# Editing a nanobody against a Tsukamurella MarR family regulator

The target is a MarR family winged helix-turn-helix transcriptional regulator from Tsukamurella: MPTENPDEVWSLLVHAVIDSRSDWRRAVVERTGLPFSRLRALKRLDRYGSLTLKELAALADMDAPAATVAVNDLQSRGHVERTVSPEDRRAKVVTITDSGRAVIDAMASVEDPAPPAIRSLPPGELARLAELARALAG

The starting nanobody is: QVQLQESGGGLVQAGGSLRLSCAASAAIFRRYIMGWYRQAPGKERAAAAAATRSGVGVAADSVKGRFTISRDNAKNTVYLQMNSLKPEDTAVYYCAAIDSISDRPKYWGQGTQVTVSS

Backbone model:
């Protein structure tokens, strides 16, 4: 019997993880009513506070038009507001509102349980998988 | 093996300054947003500052105007310049490598203690 091809093993892991993430991402969109591009912007604002559009775009890995669209949409929904920068009165910053924080809280409340295949593993196999997963992460 | 190495912590009087450094491997430094988190006694770890790969630096609102993050790509090192320090800035400061898509820290340093006396 030939040994397993590492590239094929990697492909199996990638597909398994991607499928699980798709279900969770769908549940998050259903719970919040927002696509992930908006949620990424909100998370950065929640973490760092007020940000210029340039700063937000850089932190959220968006180009400037995408950041503008995201902020306009979030503002129209009441999740962010634009205010004058305390550091530069000619500049505007984007700030998350209480409504926007509630969206982040809703996202955090979405359950993300292990898939049945992992849940059904005998304890020894689960321990081995954890060991391998830590090795891959390190 | 430690992938992020902080230095520069210590004891300082209120109003003083400190500069923290965090050295990372070239692979980590080029791939990730580099940032600083801090954990004050009895509190959860919170973001203090981040520098993107393109060099955009931000500080969290609680320290904005007092802390400045910078990165030296030639040395694979990120710095946190902390000015006008207050006793409330007392914390363990952790360097982090942050995935820009998930916004999740993937690597952490061991932490460096900063203590600001009144």
């Amino acid at each position: 019997m030939p040994t397993e091809n590492p590239d094929e093993v990697w492909s199996l892991l990638v597909h398994a993880v991607i499928d699980s993430r798709s279900d969770w991402r769908r549940a998050v969109v259903e719970r919040t009513g927002l696509p992930f591009s908006r949620l990424r912007a909100l998370k950065r604002l929640d973490r760092y506070g007020s940000l210029t559009l340039k700063e937000l775009a850089a932190l959220a890995d968006m180009d400037a038009p995408a950041a503008t669209v995201a902020v306009n949409d979030l503002q129209s929904r009441g999740h962010v507001e634009r205010t004058v920068s305390p550091e530069d009165r000619r500049a505007k910053v984007v700030t998350i509102t209480d409504s926007g924080r509630a969206v982040i809280d809703a996202m955090a409340s979405v359950e993300d349980p292990a898939p049945p295949a992992i849940r059904s593993l005998p304890p020894g196999e689960l321990a081995r998988l954890a060991e391998l997963a830590r090795a891959l992460a390190g | 093996q430690v992938q992020l190495q902080e230095s520069g912590g210590g004891l300082v009087q209120a109003g003083g300054s400190l500069r923290l450094s965090c050295a990372a491997s070239a692979a980590i430094f080029r791939r990730y947003i580099m940032g600083w988190y801090r954990q004050a006694p009895g509190k959860e770890r919170a973001a203090a500052a981040a520098a993107t790969r393109s060099g955009v630096g931000v500080a969290a609102d609680s320290v904005k105007g007092r802390f400045t993050i910078s990165r030296d790509n030639a040395k694979n090192t990120v710095y946190l310049q902390m000015n006008s320090l207050k006793p409330e800035d007392t914390a363990v400061y952790y360097c982090a490598a942050i995935d820009s898509i998930s916004d999740r820290p993937k690597y952490w340093g061991q932490g460096t203690q900063v203590t600001v006396s009144s």

The site centers on the target's helical residues R44, R47, Y48, E55, A58 and L59, and the loop at G49 and S50. The binder's CDR2 covers the hydrophobic residues, its CDR3 meets the arginines, and its framework hydrogen-bonds to the loop. Positions are counted sequentially, not by an antibody scheme.

All structures and binding outcomes here are computed predictions, and none has been measured. Each step edits the binder and is compared with the working design, the best so far.

## What happens with S to Y at position 100, S to D at 102, D to Q at 103 and Y to M at 107?

The calculation disfavors these CDR3 edits. Y100 loses the backbone hydrogen bond to the target's R44. Neutral Q103 still hydrogen-bonds to the target's R44 and R47 but gives up both salt bridges, a plausible cost beside two positive charges. Positions 102 and 107 stay peripheral.

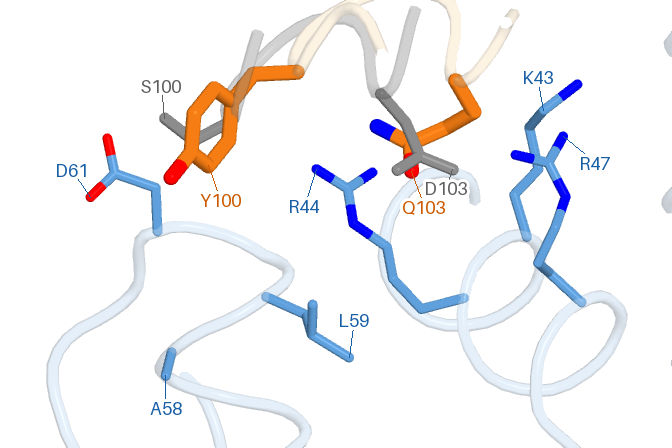
Edits at 100 and 103 near target R44, R47 and D61, with old side chains gray, new ones orange and target residues blue. Each close-up shows one of several predicted models, with close polar atoms joined by dashes; the text follows the consensus of the predictions, so the two can differ.

## What about A to L at position 50, I to E at 101, D to W at 103 and Y to V at 107?

This set is strongly disfavored, and no reliable complex emerges. Leucine may crowd the target's Y48, where CDR2's small A50 sits, and tryptophan cannot replace D103's salt bridges. Without a pose, neither explanation can be checked.

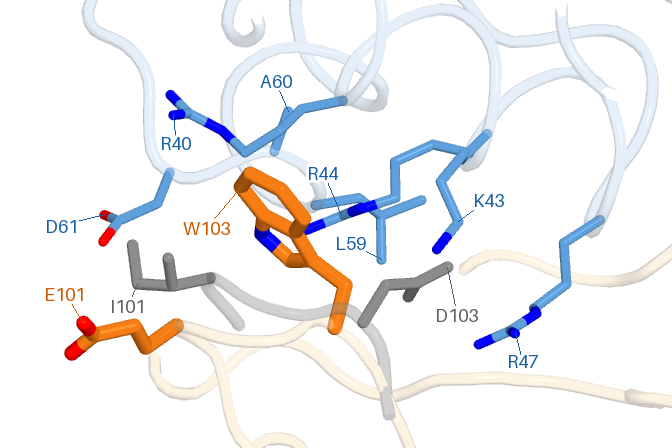
Edits at 101 and 103, overlaid on the earlier pose near target R40, R44 and R47.

## How do R to P at position 53, S to G at 100, I to S at 101 and K to D at 106 fare?

The calculation is indifferent, so the working design stays. G100 keeps the bond to the target's R44, which needs only backbone atoms. The other three positions make little contact before or after.

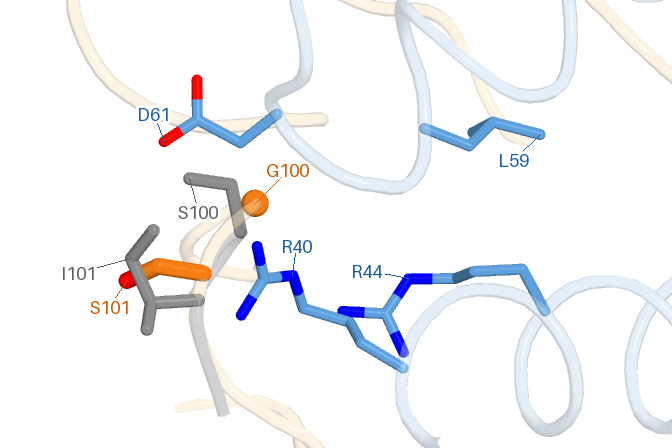
Edits at 100 and 101 near target R40, R44 and D61.

## What follows from T to F at position 52, V to Y at 56, S to A at 100 and S to D at 102?

They are disfavored. The CDR2 rings find new partners, F52 reaching the target's R44 and Y48 and Y56 reaching L59, while D102 gains a backbone bond to K43. However, binder V58 leaves the target's E55, and A100 loses the R44 bond. The added bulk may disturb the fit.

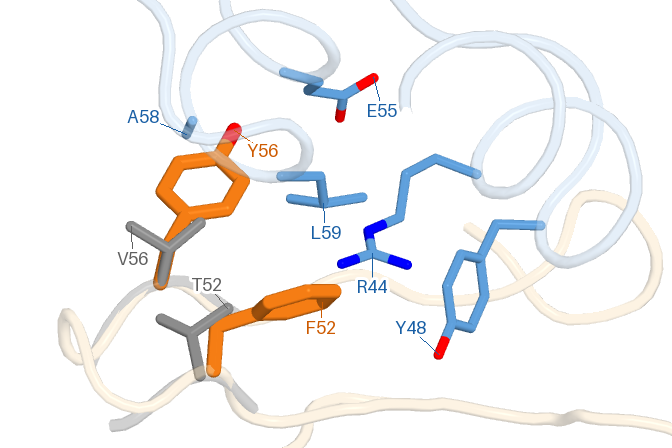
Edits at 52 and 56 near target Y48, E55 and L59, with the old binder overlaid on the new pose.

## What do T to V at position 52 and G to L at 57 do?

The prediction is essentially unchanged, and neither CDR2 edit is kept. Valine, similar to threonine in size, holds the target's A58 but leaves L59, which binder I33 now touches. Position 57 only grazes the target's E55 either way.

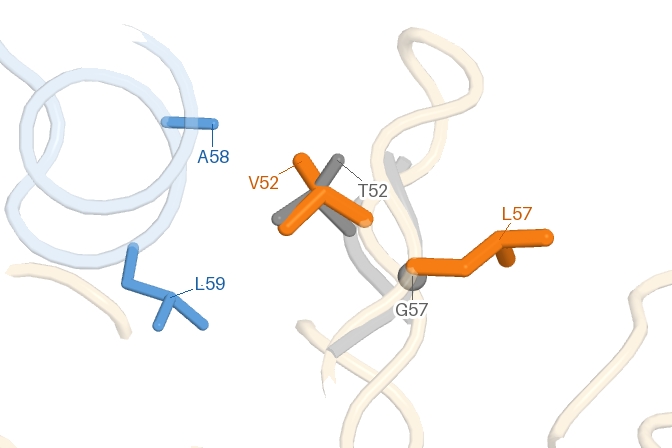
Edits at 52 and 57 near target A58 and L59.

## How about I to E at position 98 and I to S at 101?

The calculation favors this CDR3 pair, and both edits enter the working design. I98 only brushes the target's R47 and Y48, whereas E98 forms a salt bridge with R47. Binder D103 trades its arginine bridges for one with the target's K43, and binder S102 gains a backbone bond to R44. S101 makes little contact, so the new acid is the likelier cause, though it is not tested alone.

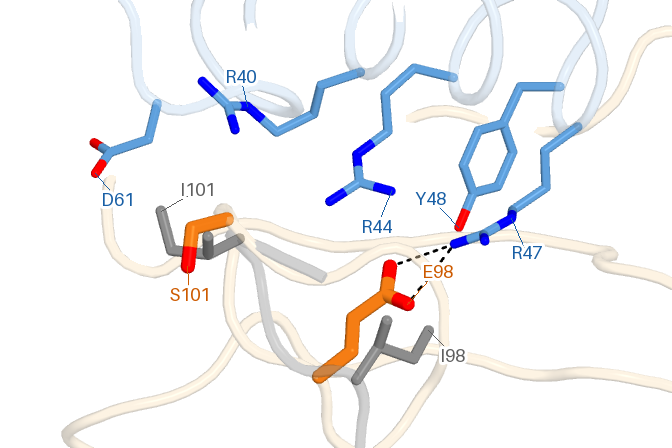
Edits at 98 and 101 near target R40, R44 and R47.

## What comes of S to G at position 100 and R to E at 104?

The calculation rates them about level, and they are set aside. G100 gives up serine's contacts with the target's D61 but retains the backbone bond to R44. Position 104 lies at the margin, which may explain why reversing its charge is tolerated.

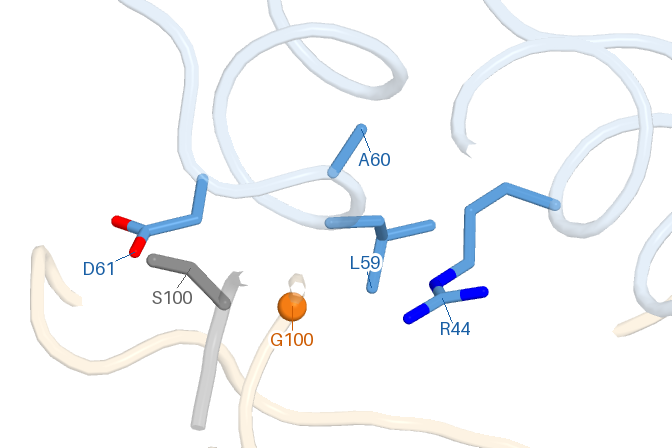
The edit at 100 near target R44 and D61.

## What about G to F at position 57, V to L at 58, S to E at 100 and D to R at 103?

They are heavily disfavored, with no dependable pose. Binder V58 normally nestles against the target's Y48, L51, E55 and L59, where leucine may fit poorly. The other edits could put like charges together: E100 by the target's D61, and R103 by its K43.

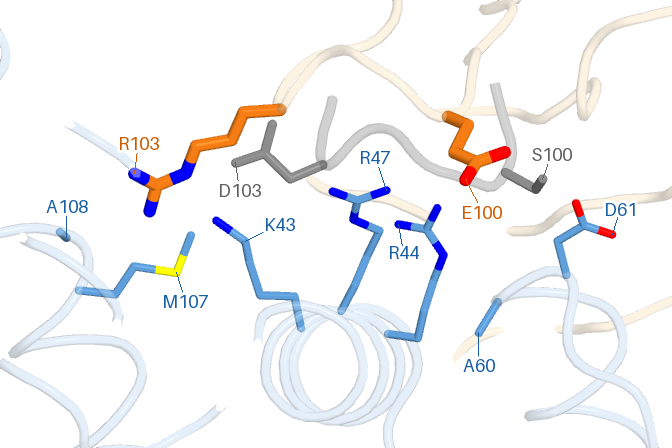
Edits at 100 and 103, overlaid on the earlier pose near target K43, R47 and D61.

## How do V to F at position 58 and D to V at 103 fare?

The calculation strongly disfavors them. F58 loses the target's Y48 and L51, and binder T52 and V56 also shed contacts, suggesting that the ring unseats CDR2. V103 reaches the target's F36, R40 and M107 but forfeits the K43 salt bridge.

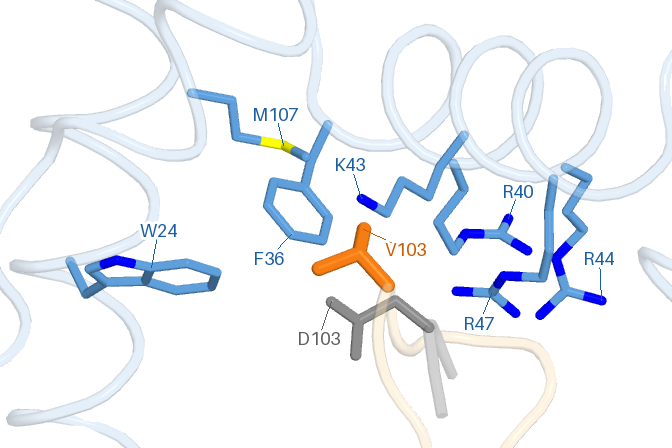
The edit at 103 near target F36, R40, K43 and M107.

## What happens with E to S at position 98, S to E at 100, S to E at 102 and D to L at 103?

This CDR3 set is disfavored. The salt bridges to the target's R47 and K43 vanish, although L103 gains contacts with F36, R40 and M107. E100 and E102 keep backbone bonds to the target's R44 but form no bridges, so an acid's placement appears to matter.

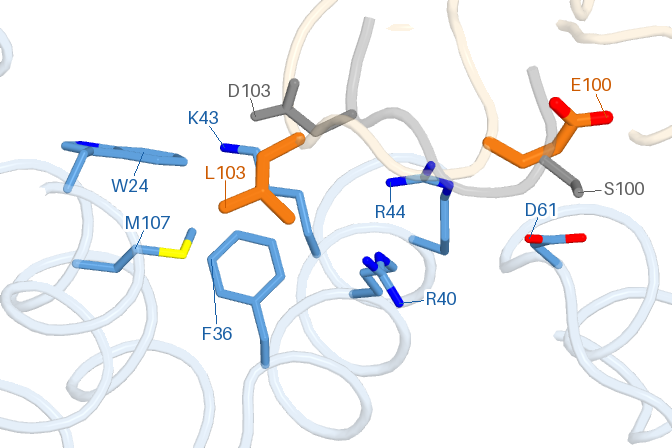
Edits at 100 and 103 near target F36, K43, R44 and D61.

## What follows from V to R at position 58, A to M at 59, E to W at 98 and D to K at 99?

They are strongly disfavored, and the model cannot place the binder with confidence. R58 would bring a long, charged side chain into a largely hydrophobic spot. CDR3 also loses two acids near the target's R44 and R47. Either could contribute.

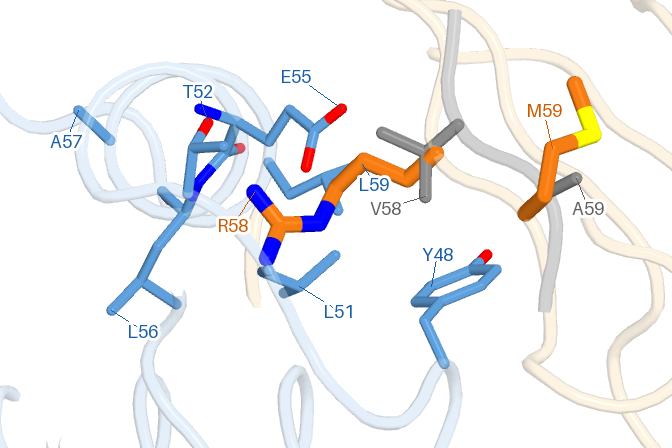
Edits at 58 and 59, overlaid on the earlier pose near target Y48, L51, E55 and L59.

## What do T to F at position 52 and S to E at 101 do?

The calculation disfavors the pair. E101 gains a salt bridge with the target's R40, and F52 keeps A58 and L59. Yet binder I33 leaves L59, S102 loses its R44 bond, and D103 stops packing against K43. The new bridge may come at its neighbors' expense.

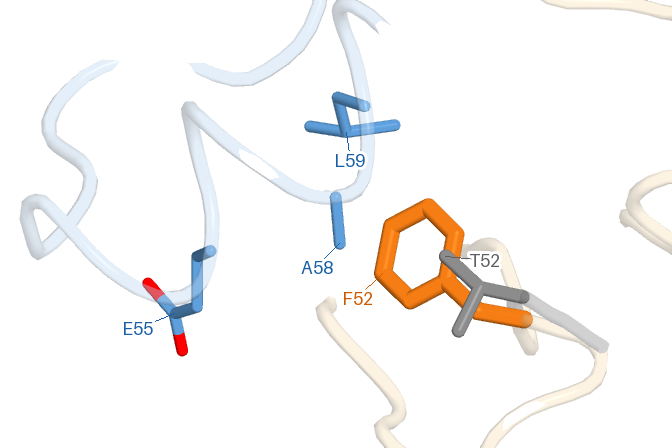
The edit at 52 near target E55, A58 and L59.

## How about V to Y at position 56 and S to W at 100?

These are disfavored. Y56 adds the target's K54, but binder T52 loses L59 and V58 loses L51. W100 still lies against the target's D61, without serine's hydrogen bonds to it or to R44. Both rings may be too bulky here.

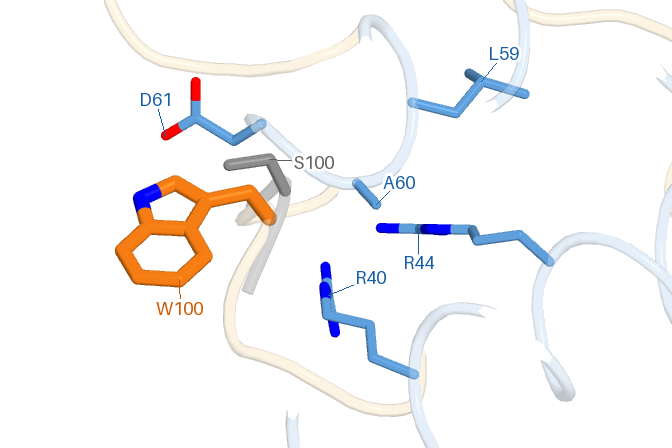
The edit at 100 near target R44 and D61.

## What comes of S to Q at position 100 and R to E at 104?

The calculation sees little difference, so the working design stands. Flexible, polar Q100 keeps the bond to the target's R44 and swaps a hydrogen bond with D61 for one with A58's backbone. E104 only skims the target's R47.

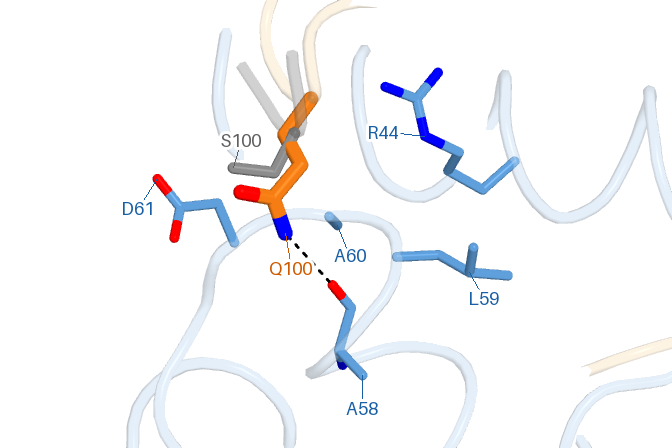
The edit at 100 near target R44, A58 and D61.

## How do Y to K at position 32, S to G at 100, S to P at 101 and S to G at 102 fare?

The result is about even, and none is kept. CDR1's K32 forms a salt bridge with the target's D61, and P101 rests on R40. Both glycines lack the serines' backbone bonds to the target's R44, so gains and losses may cancel.

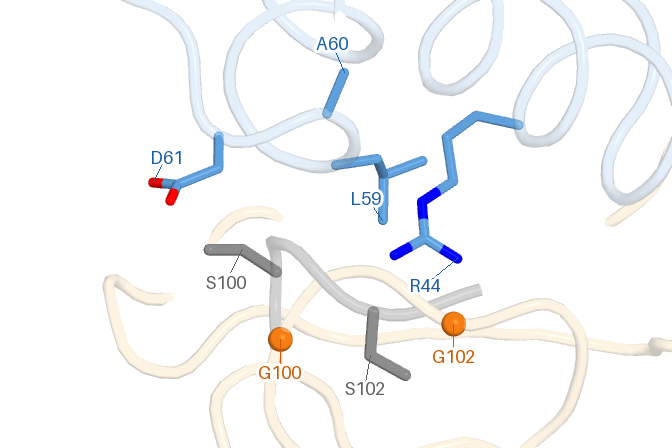
Edits at 100 and 102 near target R44 and D61.

## What happens with T to V at position 52, G to L at 57, S to G at 102 and R to E at 104?

The calculation favors this set, and all four join the working design. V52 holds the target's A58 and L59, binder V56 gains K54, and position 102's backbone bond moves from R44 to R47. L57 and E104 remain marginal, while binder V58 loses L51 and S100 loses its R44 bond. Each edit appears in an earlier neutral step, and the contacts do not clearly explain the gain.

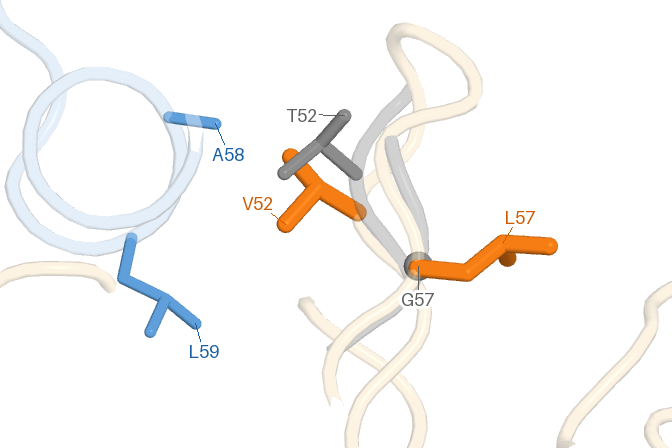
Edits at 52 and 57 near target A58 and L59.

## What does this target want from a binder?

The best design, strongly favored over the start and with a confidently predicted interface, carries V52, L57, E98, S101, G102 and E104: QVQLQESGGGLVQAGGSLRLSCAASAAIFRRYIMGWYRQAPGKERAAAAAAVRSGVLVAADSVKGRFTISRDNAKNTVYLQMNSLKPEDTAVYYCAAEDSSGDEPKYWGQGTQVTVSS

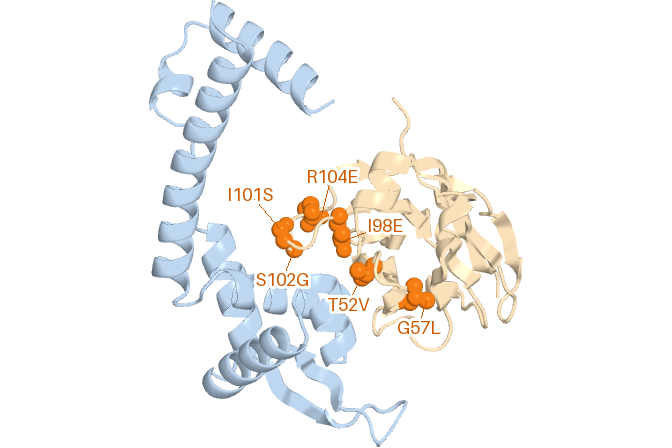
The final complex, with the target pale blue, the binder pale orange and changed side chains as orange spheres.

The predictions favor well-placed acids in CDR3. In the final model, E98 bridges the target's R44 and R47 and hydrogen-bonds to Y48, while D103 bridges K43. Backbone bonds from binder positions 99, 102 and 103 also hold the arginines. Position 100 tolerates serine, glycine or glutamine.

In CDR2, they favor compact hydrophobic side chains: A50, V52, V56 and V58 cover the target's Y48, E55, A58 and L59. The unedited framework contributes too, with binder Y37 hydrogen-bonding to R47, and binder D61 and K64 to the target's loop around S50.

The predictions argue against replacing V58, removing the acid at 98 or 103, or placing aromatic rings at 52, 56 or 100. Every step containing such an edit is disfavored, though always alongside other edits.